The binder covers a largely hydrophobic surface of a MOSC domain-containing protein from Wenzhouxiangella sp., where short helices flank a sheet bearing aromatic side chains. It is a nanobody, and both chains are numbered sequentially. All structures and effects on binding are computed, not measured.

Target: MLKYVSLLETRAGGGSRQTGARLKDDGTILIEGHDLGPGVDVFLGAGMTEYEWALSIKPPGVRALKMALACDDDVLAALGQRFSGDASADLQPFLDSNDVPYEFWSRLGE

Starting design: DVQLQASGGGSVQAGGSLRLSCVASQNLRTFLIVGWYRQVPGSQRERVALILGLDTLYAGSVEGRFTISRDNAKNSIYLQMNNLKPEDSAVYYCRAADFDDYWGQGTQVTVSS

## Round 1

Substituting I33Y in CDR1 and L50F in CDR2 leaves predicted affinity about the same. Y33 keeps isoleucine's contact with target F43 but loses V40, while position 50 shifts from target F43 to L44. The aromatic rings appear to rearrange packing without improving it, and neither is kept.

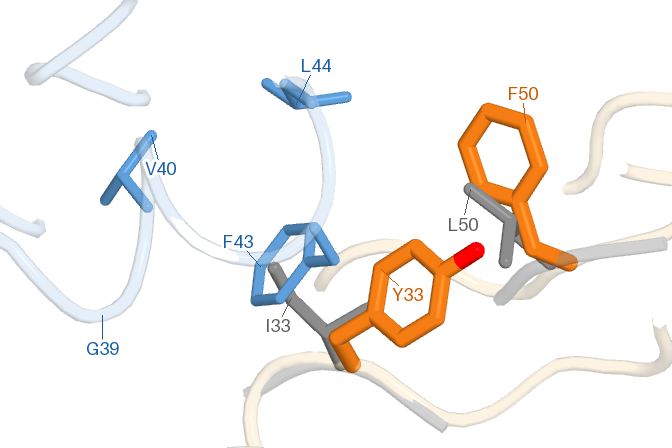
I33Y and L50F near target V40, F43 and L44, with old side chains gray, new ones orange and target residues blue. In every panel, a dashed line is a polar contact in that particular model; the text follows the consensus of the predictions, so the two can differ.

## Round 2

With V34K (CDR1) and D55F (CDR2), predicted affinity is lower. The variant has no reliable pose, but phenylalanine cannot make D55's hydrogen bonds to target Y51 and S106. Lysine also puts a charge where V34 grazes target F43.

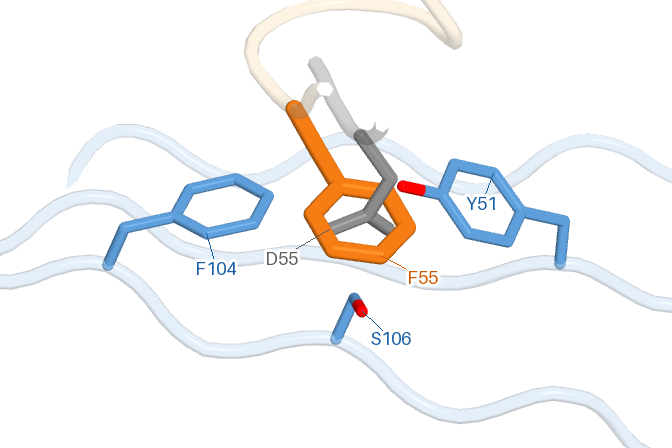
D55F beside target Y51, F104 and S106.

## Round 3

L32R (CDR1) with D55Q also lowers predicted affinity, and the binder's placement is uncertain. L32 rests against target D35, but the opposite charge brings no evident benefit. Glutamine, longer and neutral, may fail to reproduce D55's hydrogen bonds.

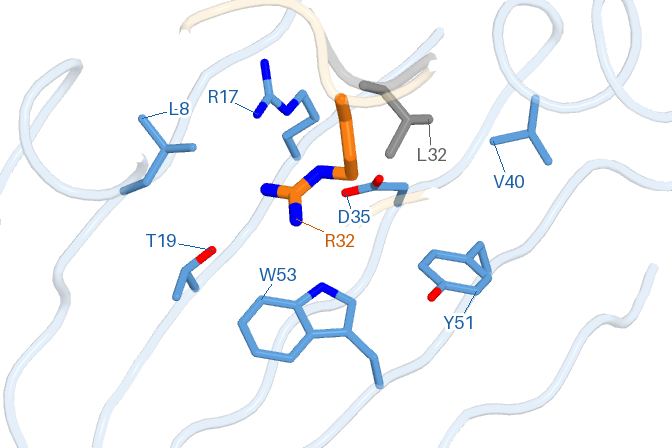
L32R near target R17, D35 and V40.

## Round 4

Combining V34G, L50F and R95P (CDR3) gives lower predicted affinity. R95 lies against target V42 and F43, a contact proline is unlikely to retain. Glycine and proline could also disturb the nanobody's strands, though no dependable pose shows this.

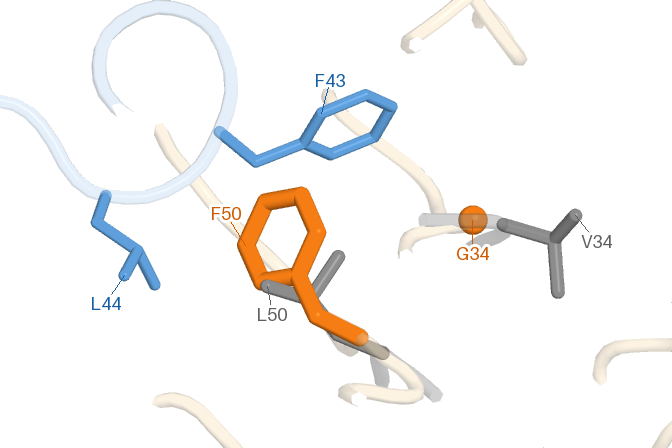
L50F and V34G near target F43 and L44.

## Round 5

Predicted affinity is essentially unchanged by I33A and L52I (CDR2). A33 keeps target F43 and loses V40, which binder L32 and I52 now touch. I52 retains target L44 and the backbone hydrogen bond to Y51, but loses packing against Y51 and L108. Neighbors seem to compensate for the smaller alanine; the starting design stays.

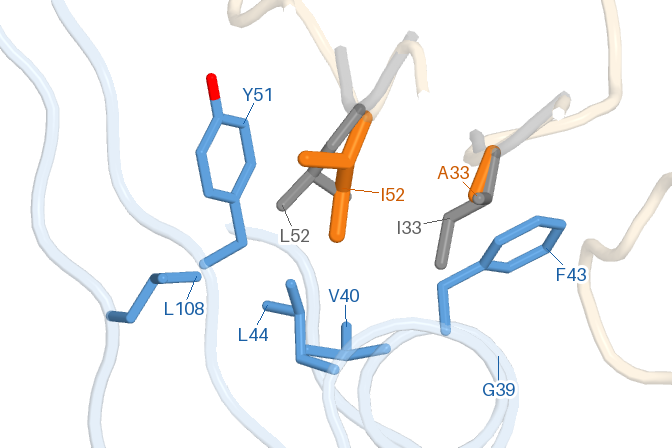
L52I and I33A near target V40, F43, L44 and Y51.

## Round 6

N27D (CDR1), R95K and F99Q (CDR3) together lower predicted affinity, leaving the pose unresolved. Aspartate could repel target D86, N27's hydrogen-bond partner. Glutamine removes the ring lying across target A12 and G15 to R17, and lysine may cover V42 and F43 less well.

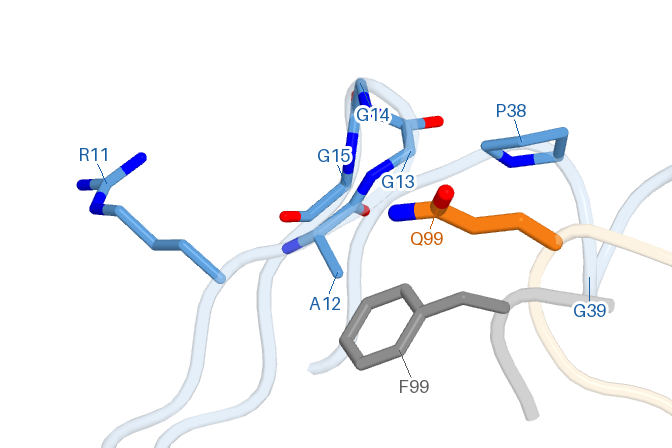
F99Q, overlaid on the earlier design's pose, near target R11, A12 and G15.

## Round 7

The pair I33D and L50D yields lower predicted affinity and no settled pose. Both original side chains contact target F43, and I33 also meets V40. Burying carboxylates against this nonpolar patch is probably costly.

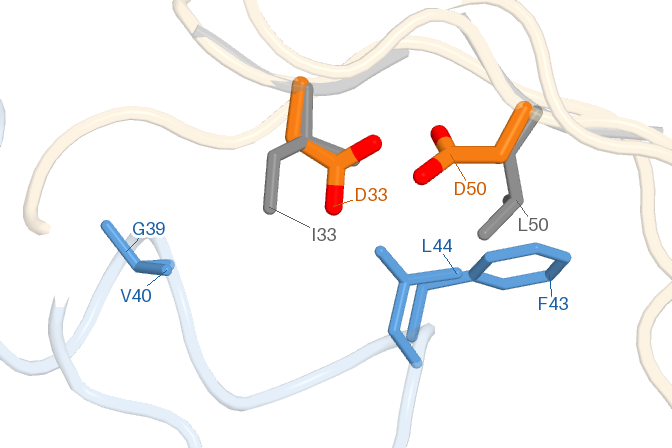
I33D and L50D near target V40, F43 and L44.

## Round 8

With F31M (CDR1) and I33V, predicted affinity is higher, and this becomes the working design. M31, like phenylalanine, only brushes target R17. V33 keeps target F43 but loses V40, and binder D98 gains a hydrogen bond between its backbone and that of target G39. Smaller side chains may let CDR3 settle closer, although neither substitution is isolated.

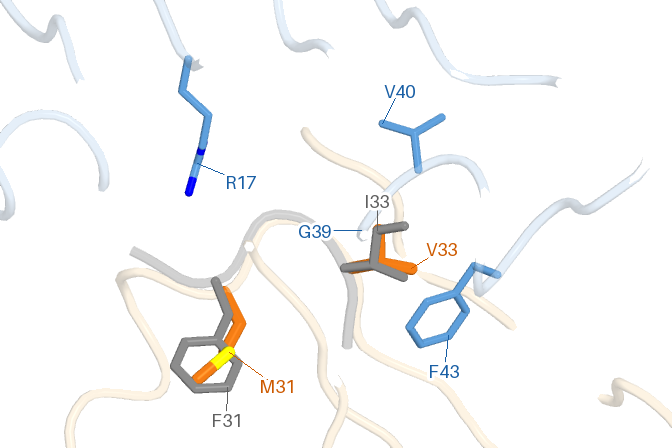
I33V and F31M near target R17, G39, V40 and F43.

## Round 9

L52I with R95H leaves predicted affinity level, and neither is adopted. I52 preserves the contacts with target Y51 and adds L108. H95 hardly reaches target V42, losing arginine's packing and its hydrogen bond to that residue's backbone. Binder V33, Y37 and R47 also lose target F43. The contacts do not explain why these losses cost so little.

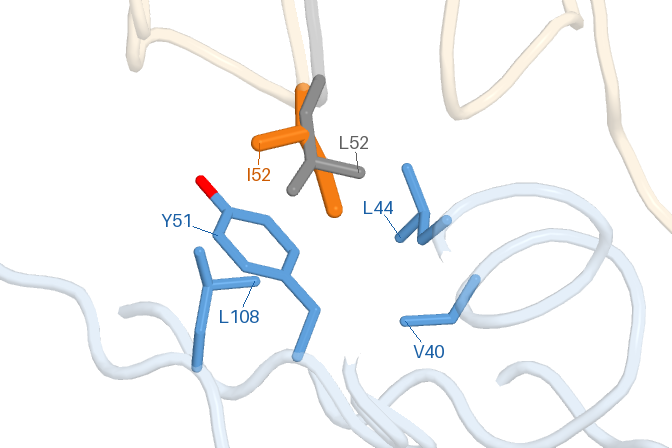
L52I near target V40, L44, Y51 and L108.

## Round 10

Predicted affinity is much lower with R29S (CDR1), L54A (CDR2) and R95N, and no pose is trustworthy. Serine cannot form R29's salt bridge to target D90, and alanine lacks L54's reach to target L55, Q92 and F104. Asparagine shortens the side chain facing target V42 and F43. These losses may add up.

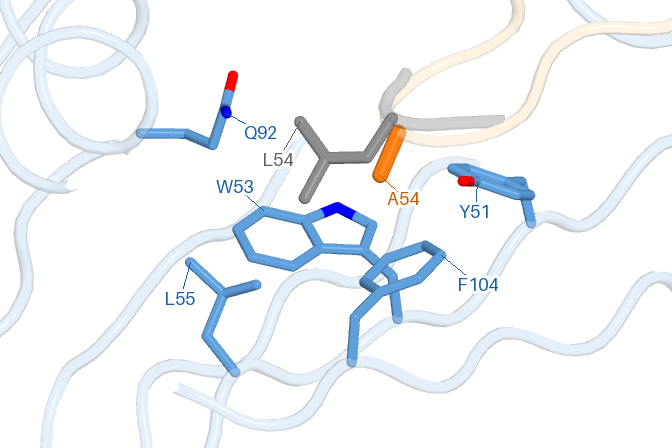
L54A, overlaid on the earlier design's pose, near target L55, Q92 and F104.

## Round 11

V34I, L52F and L54F together give much lower predicted affinity. Both leucines sit close to target Y51, hydrogen-bonding to it through their backbones. Rings may crowd this arrangement, but the complex is too uncertain to confirm it.

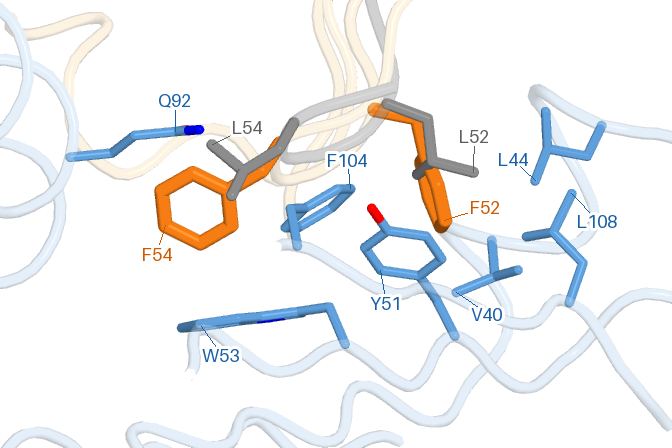
L54F and L52F near target Y51, W53 and F104.

## Round 12

Introducing T30R and G35E in CDR1, along with L50F, lowers predicted affinity and leaves the docking unclear. T30 touches target D86 and bonds through its backbone to R17, which arginine could repel. Glutamate adds bulk and charge where G35 skims target F43.

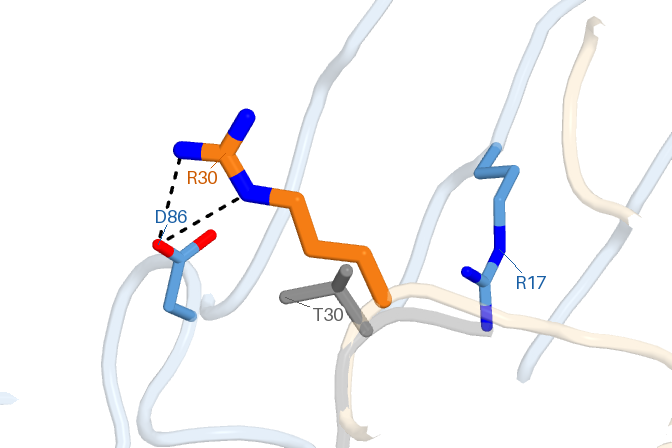
T30R near target R17 and D86.

## Round 13

For L32Y with G35S, predicted affinity is much lower, without a credible pose. L32 fits against target R17 and D35, where tyrosine may be too large. Position 35, near target F43, may have little room even for serine.

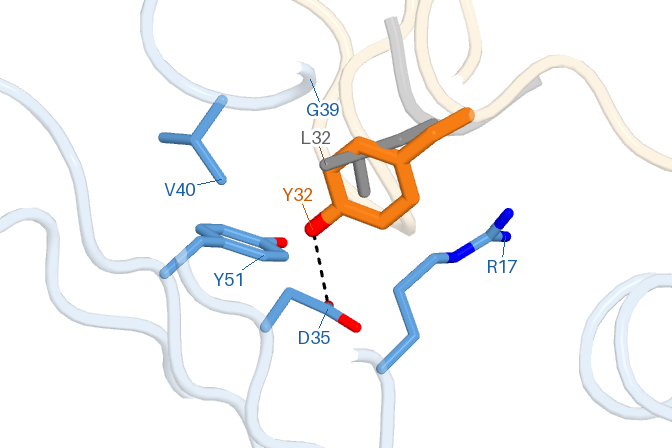
L32Y near target R17, D35 and V40.

## Round 14

M31I, L52I and G53F (CDR2) give much higher predicted affinity, and all enter the working design. Where glycine scarcely meets target Y51, F53 packs against Y51, W53, L55, Q92 and F104. I52 keeps its Y51 contacts and adds target F43, while I31 makes no consistent contact. Binder L54 loses target L55 and its backbone bond to Y51, and binder D101 loses target V42. Filling the aromatic pocket with F53 is the likeliest source of the gain, though it is not tested alone.

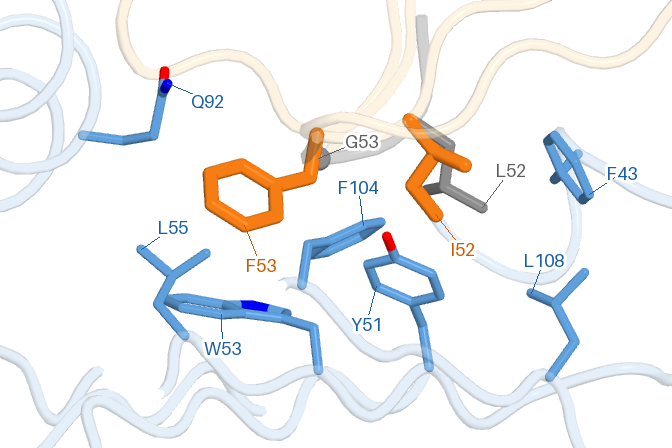
G53F and L52I near target Y51, W53, L55, Q92 and F104.

## Round 15

F53I with L54F makes predicted affinity much lower, and no convincing pose emerges. Isoleucine probably fills the pocket around target Y51, W53 and F104 less well than a flat ring. Phenylalanine may also crowd L54's place against target Q92 and F104.

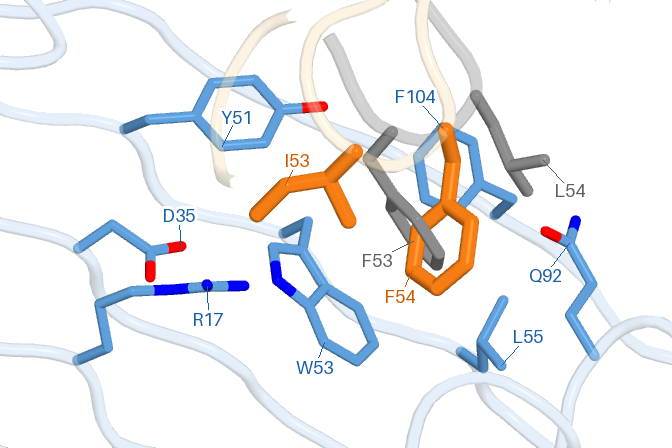
F53I and L54F near target Y51, W53, Q92 and F104.

## Round 16

L50F with I51L (CDR2) gives higher predicted affinity, and both are kept. F50 extends leucine's contact with target F43 to V42, and L51 lightly touches F43, where isoleucine has no stable contact. Binder V33 gains packing against target V42, and R47 a hydrogen bond to its backbone. Since earlier variants containing L50F bring no gain, any benefit from it probably depends on its neighbors.

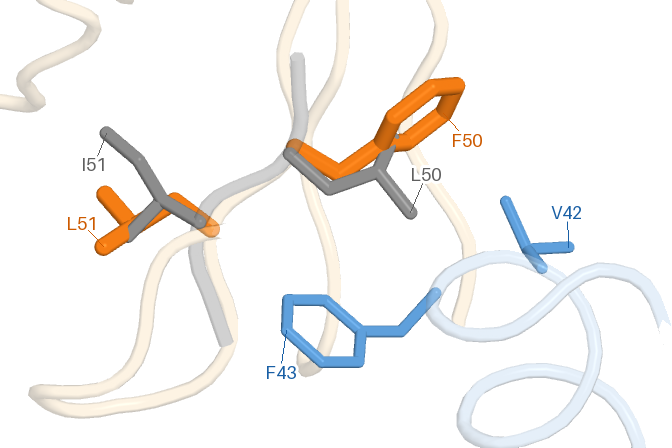
L50F and I51L beside target V42 and F43.

## What the predictions favor

The round 16 design is the best overall, with a confidently modelled interface and much higher predicted affinity than the start. It carries F31I, I33V, L50F, I51L, L52I and G53F.

Final design: DVQLQASGGGSVQAGGSLRLSCVASQNLRTILVVGWYRQVPGSQRERVAFLIFLDTLYAGSVEGRFTISRDNAKNSIYLQMNNLKPEDSAVYYCRAADFDDYWGQGTQVTVSS

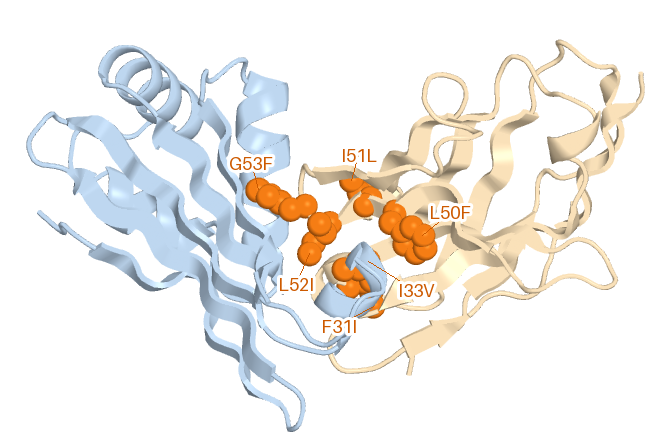
The final complex, with the target pale blue, the binder pale orange and side chains that differ from the start as orange spheres.

The predictions favor nonpolar coverage of the target's main patches. The pocket around target Y51, W53, L55 and F104 suits an aromatic ring at binder position 53, flanked by aliphatic residues at 52 and 54. The helix bearing target V42 and F43 suits compact V33 and hydrophobic F50, with binder R47 hydrogen-bonding to its backbone.

Around these patches, the favored design retains R29 for target D90, D55 for target Y51 and S106, L32 against target R17 and D35, and F99 over the target strand leading to R17. Position 95 tolerates histidine in one variant, but arginine remains.

Because substitutions are always combined, individual cautions are tentative. The predictions argue against charges facing target F43, rings at binder positions 32, 52 and 54, and replacing binder V34, G35 or D55.